# A nanobody against SpoVG

We start with a nanobody modelled against a helix and the neighbouring strands of the bacterial putative septation protein SpoVG. Every structure and outcome here is a computed prediction, untested at the bench.

The target: MQITDIKIRRIYQDNRLRALVSLTLDGELAVHDIKVIEGPERLFVAMPSRRDDNGTFRDIVHPITSDMRQRVESQILAAYHAYIDALKSTRDIQPKEEAPAENAPAQEE

The starting nanobody: QVQLVESGGGLVQPGGSLRLSCAASGFREAGLVIIFMGWFRQAPGQGLEAVAAIDASLGNTYYADSVKGRFTISRDNSKNTLYLQMNSLRAEDTAVYYCAARAVSLGGSGSYYDYWGQGTLVTVSS

Computed backbone of the complex, before any changes:
Amino acid sequence: MQITDIKIRRIYQDNRLRALVSLTLDGELAVHDIKVIEGPERLFVAMPSRRDDNGTFRDIVHPITSDMRQRVESQILAAYHAYIDALKSTRDIQPKEEAPAENAPAQEE
Amino acid sequence: QVQLVESGGGLVQPGGSLRLSCAASGFREAGLVIIFMGWFRQAPGQGLEAVAAIDASLGNTYYADSVKGRFTISRDNSKNTLYLQMNSLRAEDTAVYYCAARAVSLGGSGSYYDYWGQGTLVTVSS
């Protein structure tokens, strides 16, 4: 099962909820309401959920293998960081004499 | 091959208009999803300046203060083409204009990459 598209639906500022994201799987299935959340030490990805009869939130869609869980999280966080870092770049009207890490942690290739 | 190809640059008088285009190709075939696109410019002897940007998902647009109200960025998703409509051009808009795209790999690397076009020259001169 392949991720074939990632779409950021909303960005939040000053909120632990940082983004809403949609995925497309195999070009055929869309998953909406995936969340990027600021945790105590890092950002993490929360799958769509709803409250059950006991008031507990339960995921309605989630990866069941560790490989798929890791890919979903890494791809969504990469998209979020790509988006946020691009916003920072576009707010500069003129280049500054700062470290040239503006284009994010691109791999040394 | 992943490519960004700009077109539409040229010589124009002050107060005139130009429309720049940037054709993006090869991204889907390379397993890349474009997250953001933008236009940057570099005047002779100057550093690179962000001009305008558009996010690929919601279509939100961002502009440098020096071009607000005069320039309009837009994207045609069906043709995977980025545009910059430049109106009320001034001599200080003279620069090489670059199309740029920020994309993520669907292959699971967790990284994002920037791609640049070759640039197109815009000269605003009486």

Numbering is sequential along each chain, with no antibody scheme. The binder's CDR1 lays I35 and F36 on the target helix, between A79 and L87. In CDR2, D55 and Y62 hydrogen-bond to target Y83, while S57 and L58 meet the target strand from K7 to R9. CDR3 sets R102, V104 and Y112 against the helix, and L106 against target I3, T4 and I6.

Each step makes substitutions in the baseline, the best binder so far.

Step 1. F to Y at position 36 scores far below the baseline. The phenylalanine rests on target Y83, A86 and L87; with tyrosine, the binder cannot be placed reliably. This largely nonpolar patch may have no room or partner for a hydroxyl.

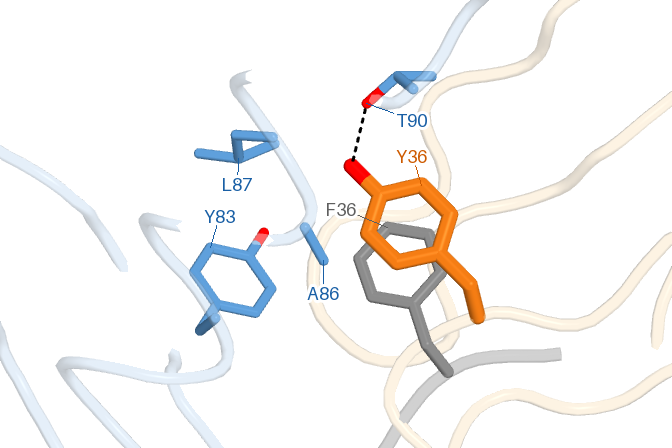
F to Y at position 36, with the old side chain gray, the new one orange, and target Y83, A86, L87 and T90 blue. The close-ups each come from a single predicted structure, whose polar contacts are dashed; a bond that most other predictions lack is treated as absent in the text.

Step 2. R to P at position 102 underperforms in silico. Arginine lies against target A82 and A86, whereas proline only grazes A86. The backbone hydrogen bond to target Q75 also passes from binder S105 to L106, suggesting that the rigid proline distorts CDR3.

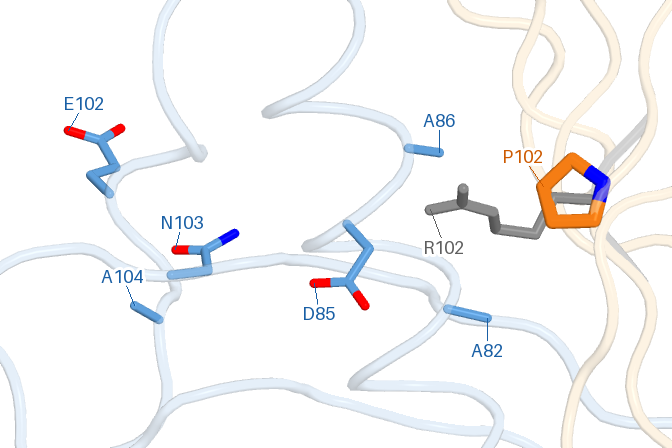
R to P at position 102, near target A82, D85 and A86.

Step 3. With V to D at position 104, the design scores far below the baseline. This CDR3 valine sits on target A78, and the variant finds no dependable placement. Burying a charge against alanine is probably costly.

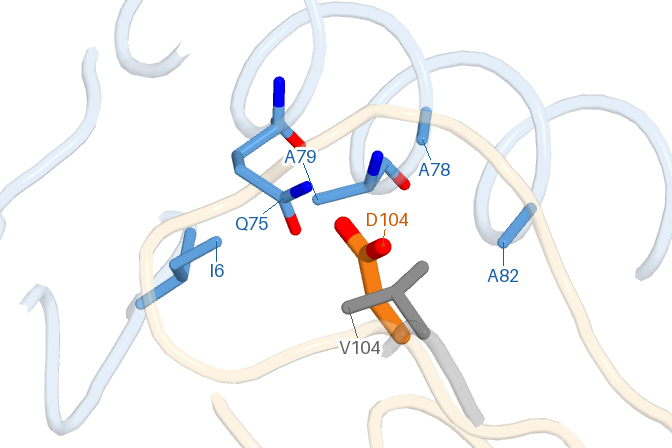
V to D at position 104, overlaid on the earlier pose beside target A78, A79 and A82.

Step 4. L to Q at position 106 underperforms heavily in silico. Leucine covers target I3, T4 and I6, and with glutamine the docking becomes uncertain. A polar amide seems a poor match for those isoleucines.

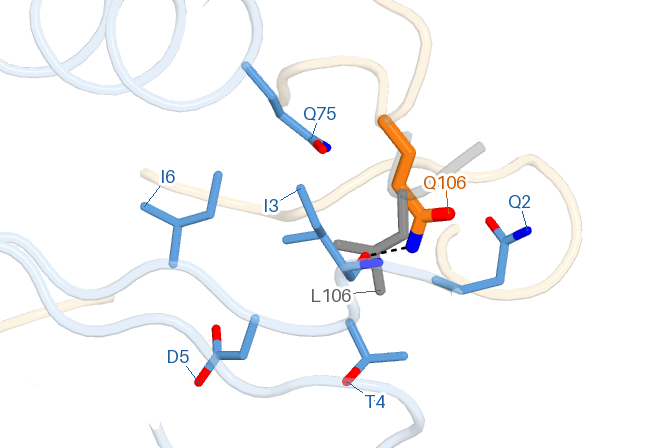
L to Q at position 106, near target I3, T4 and I6.

Step 5. I to T at position 35, with S to D at position 109, scores far below the baseline. The isoleucine contacts target A79, A82 and Y83, while the CDR3 serine just brushes target Q75. No convincing complex emerges. Lost hydrophobic packing is plausible, but either substitution could be responsible.

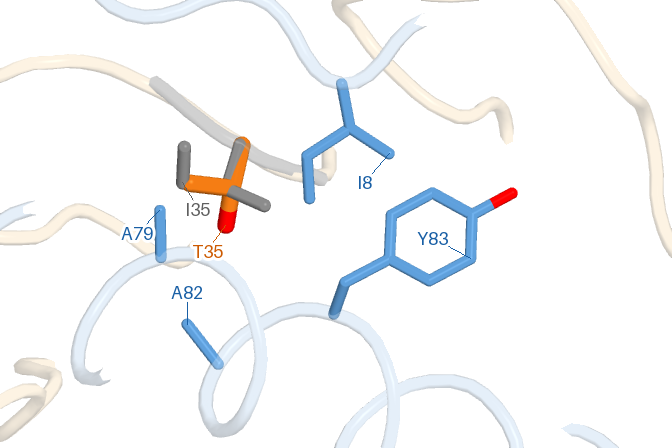
I to T at position 35, overlaid on the earlier pose beside target A79, A82 and Y83.

Step 6. S to R at position 105 outperforms the baseline in silico and is carried forward. Both residues hydrogen-bond to target Q75 through their backbone. The binder shifts, and its G107 adds another backbone bond to Q75, so the benefit may lie in how CDR3 settles.

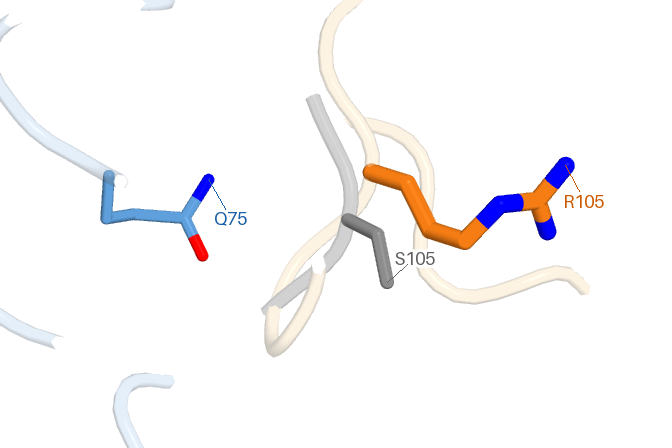
S to R at position 105, beside target Q75.

Step 7. Together, R to S at position 105 and S to P at position 109 score below the baseline. Position 105 keeps its bond to target Q75. Serine 109 skims target S74 and A78, proline only S74, and the binder moves. Undoing the arginine may explain the drop, though proline could contribute.

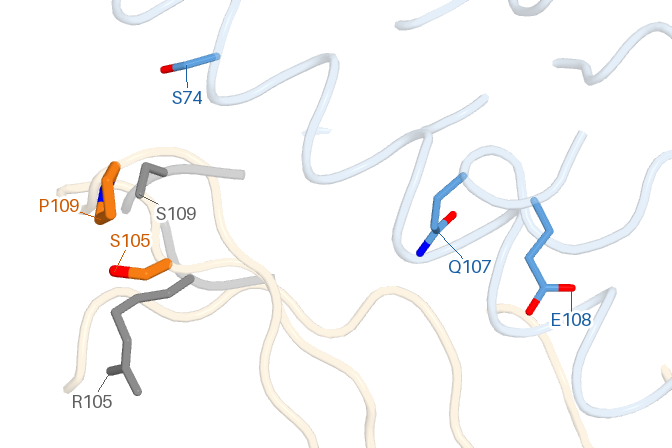
R to S at position 105 and S to P at position 109, with target S74, Q107 and E108.

Step 8. I to V at position 35 underperforms in silico. Valine retains target A82 and Y83 but loses A79 as the pose changes. Isoleucine's extra carbon apparently helps fill the space against the helix.

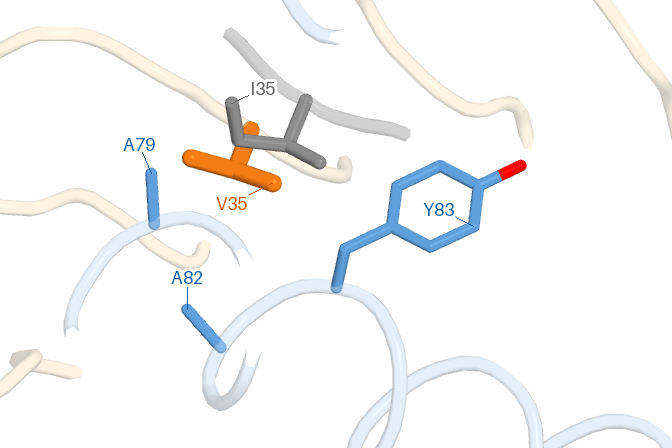
I to V at position 35, facing target A79, A82 and Y83.

Step 9. Y to S at position 62 scores far below the baseline. The ring leans on target L87 and T90, while serine scarcely reaches T90. The small side chain probably leaves this end of the helix uncovered.

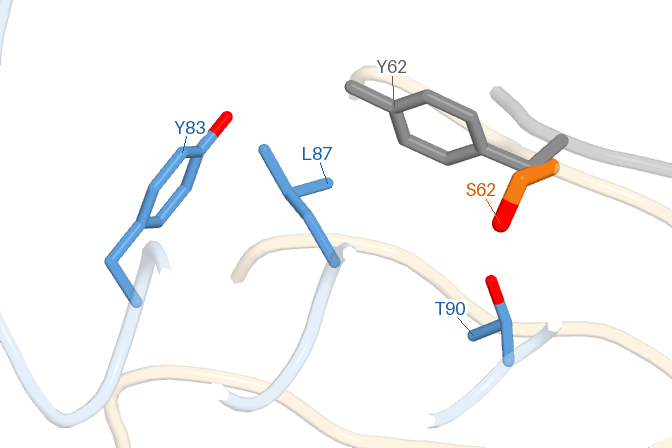
Y to S at position 62, near target Y83, L87 and T90.

Step 10. G to R at position 31, with S to T at position 57, scores above the baseline, and we keep both. Where glycine had no lasting contact, the CDR1 arginine hydrogen-bonds to the backbone of target I3. Threonine preserves serine's contact and hydrogen bond with target I8 and also reaches Y83. The binder shifts, its V33 meeting target I6 as its L106 leaves I3 and I6. Neither substitution can be credited alone.

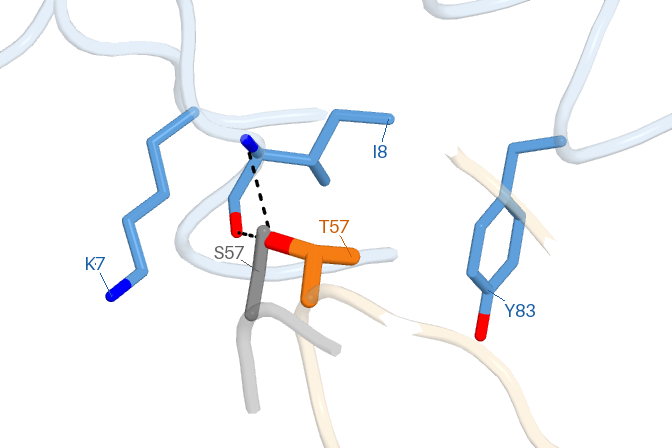
S to T at position 57, beside target K7, I8 and Y83.

Step 11. Pairing S to P at position 109 with D to Y at position 114 underperforms heavily in silico. Both CDR3 positions touch the target lightly at most, before and after. Elsewhere, binder T57 loses its packing against target I8 and Y83, so the harm may be indirect.

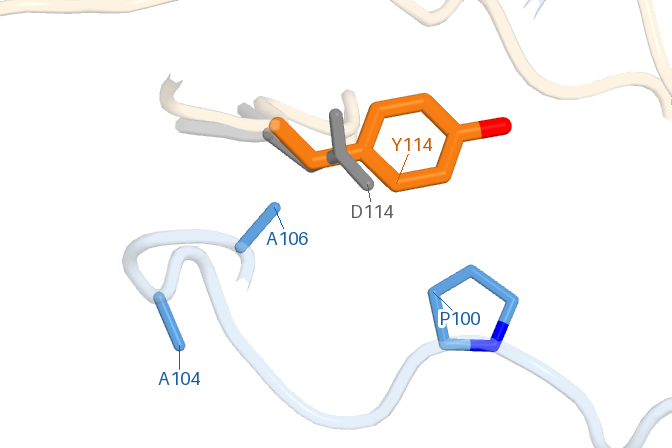
D to Y at position 114, near target P100, A104 and A106.

Step 12. L to E at position 58, with R to V at position 102, scores about level with the baseline, which stays. Glutamate gives up target Y83 but forms a salt bridge with R9, and valine holds target A82 without A86. Binder R31 and T57 lose their bonds to the target backbone, perhaps offsetting the bridge.

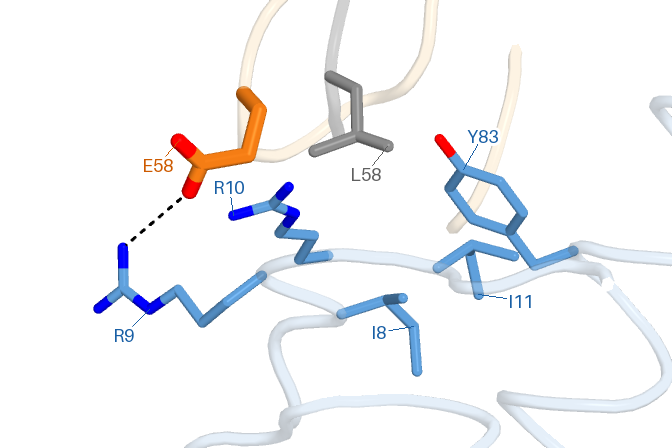
L to E at position 58, beside target R9 and Y83.

Step 13. S to N at position 111 makes no appreciable difference in silico and is not kept. Either side chain only brushes target A78, consistent with a peripheral CDR3 position.

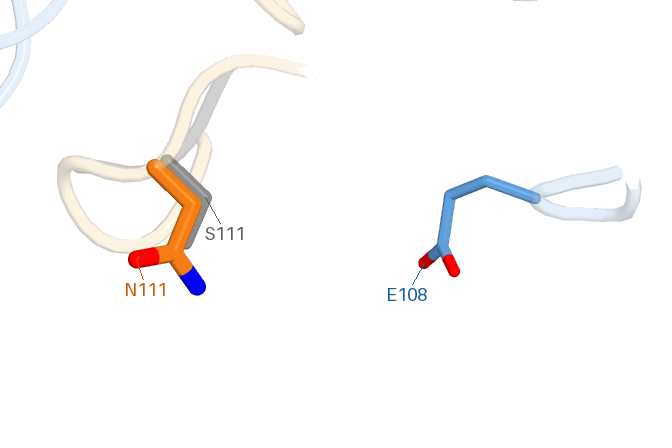
S to N at position 111, with target E108.

Step 14. L to E at position 58, with D to Y at position 114, scores far below the baseline. The leucine lies on target R9 and Y83, and the aspartate grazes target A104 and P105. The variant has no trustworthy pose, so contacts cannot assign the blame.

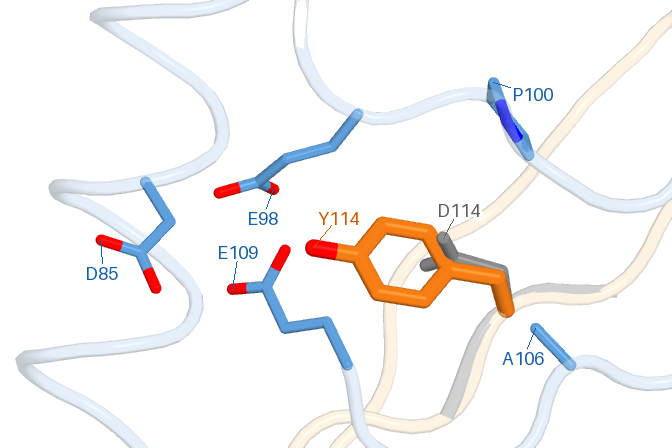
D to Y at position 114, overlaid on the earlier pose near target E98, P100 and A106.

Step 15. F to V at position 36, with R to V at position 102, underperforms in silico. Position 36 keeps target Y83 and A86 but loses L87, position 102 loses target A86, and the binder shifts. Since V102 was tolerated in step 12, the missing ring is the likelier cause.

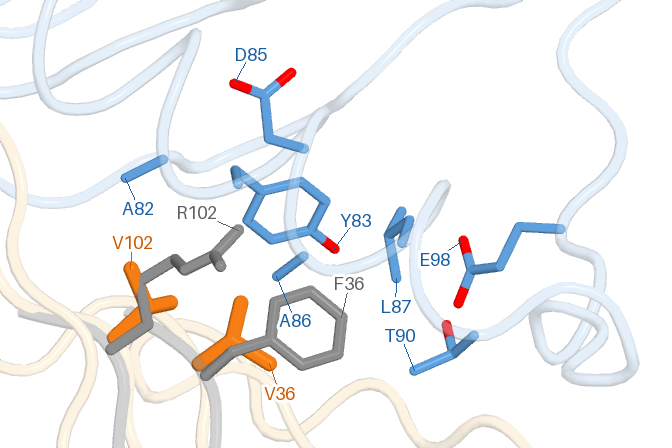
F to V at position 36 and R to V at position 102, facing target A82, Y83, A86 and L87.

Step 16. Alone, D to Y at position 114 scores far below the baseline. A faint contact with target A104 and P105 becomes a faint one with E97, and binder L106 replaces V33 on target I6. This substitution could account for steps 11 and 14, but the contacts hardly explain why.

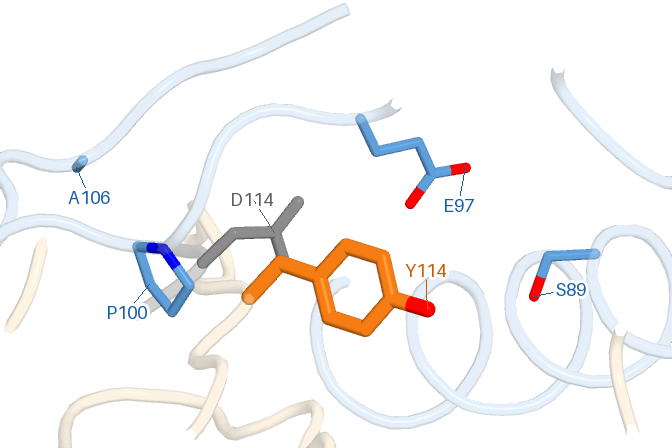
D to Y at position 114, near target E97, P100 and A106.

Step 17. L to E at position 58, by itself, roughly matches the baseline in silico and is not kept. The salt bridge to target R9 appears again, with the same lost backbone bonds as in step 12. That trade therefore follows the glutamate, and V102 seems to have mattered little there.

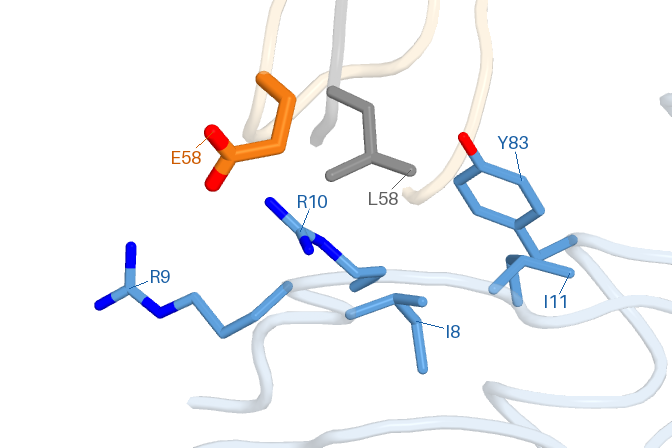
L to E at position 58, with target I8, R9 and Y83.

Step 18. T to F at position 57, with D to Y at position 114, outperforms the baseline in silico, and both are carried forward. Phenylalanine forfeits the hydrogen bond to the backbone of target I8 but spreads across K7, I8 and Y83. The binder repositions, and its Y114 rests on target P100, where aspartate only grazed A104 and P105. Only F57 separates this design from step 16, so it may favor a pose that accommodates the tyrosine.

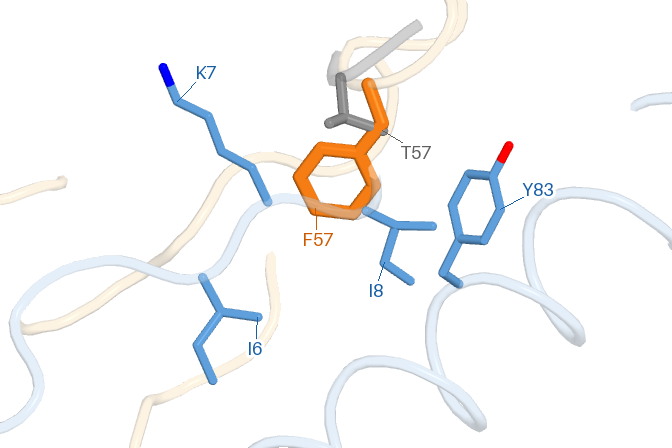
T to F at position 57, against target K7, I8 and Y83.

Step 19. L to S at position 106, with Y to W at position 113, scores far below the baseline. Leucine's hold on target I3, T4 and I6 dwindles to light touches on I3 and Q75. The CDR3 tyrosine lies along target A104 to A106 and hydrogen-bonds to Q107, while tryptophan makes no persistent contact. Either loss could matter.

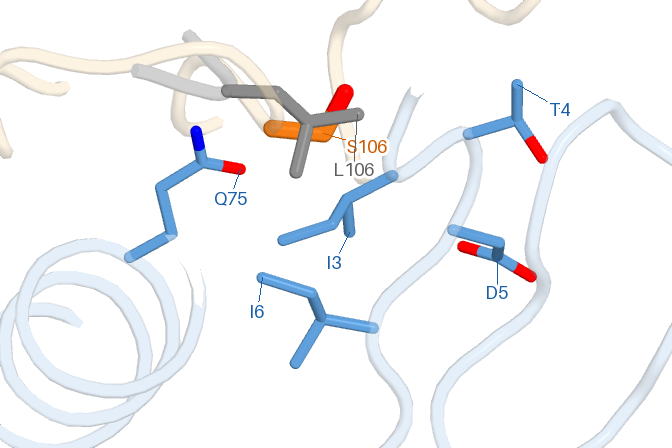
L to S at position 106, near target I3, T4, I6 and Q75.

The best design comes from step 18 and scores far above the start. It carries R31, F57, R105 and Y114, and its interface is predicted with confidence.

The final nanobody: QVQLVESGGGLVQPGGSLRLSCAASGFREARLVIIFMGWFRQAPGQGLEAVAAIDAFLGNTYYADSVKGRFTISRDNSKNTLYLQMNSLRAEDTAVYYCAARAVRLGGSGSYYYYWGQGTLVTVSS

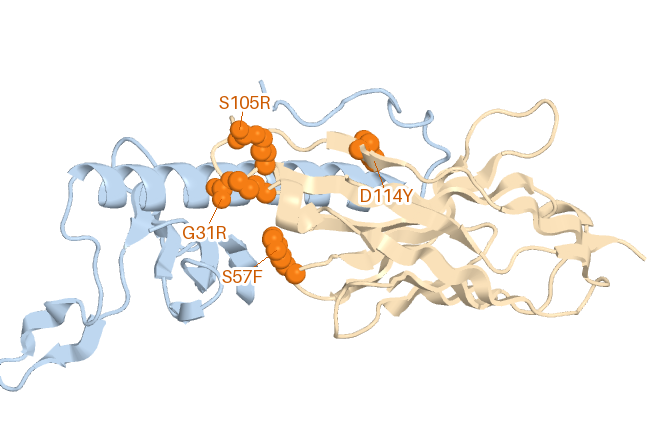
The final complex, with the target pale blue, the binder pale orange, and side chains that differ from the start as orange spheres.

So what does this target want? The predictions favor hydrophobic cover for its helix from A78 to T90, supplied by binder I35, F36, Y62 and V104. Fit matters: a shorter side chain at 35 or 62, a hydroxyl at 36, an acid at 104 and proline at 102 all score lower. Beside target I3 and I6, the predictions favor leucine at binder position 106 over a polar residue.

Around that core, they favor arginine at binder position 105 and, though never isolated, R31 reaching the target backbone. An aromatic F57 spanning the target's strand and helix does well with Y114, but that tyrosine is best avoided without it, and F57 alone is untried. Finally, a salt bridge to target R9 brings no predicted gain, so weigh each new contact against those it displaces.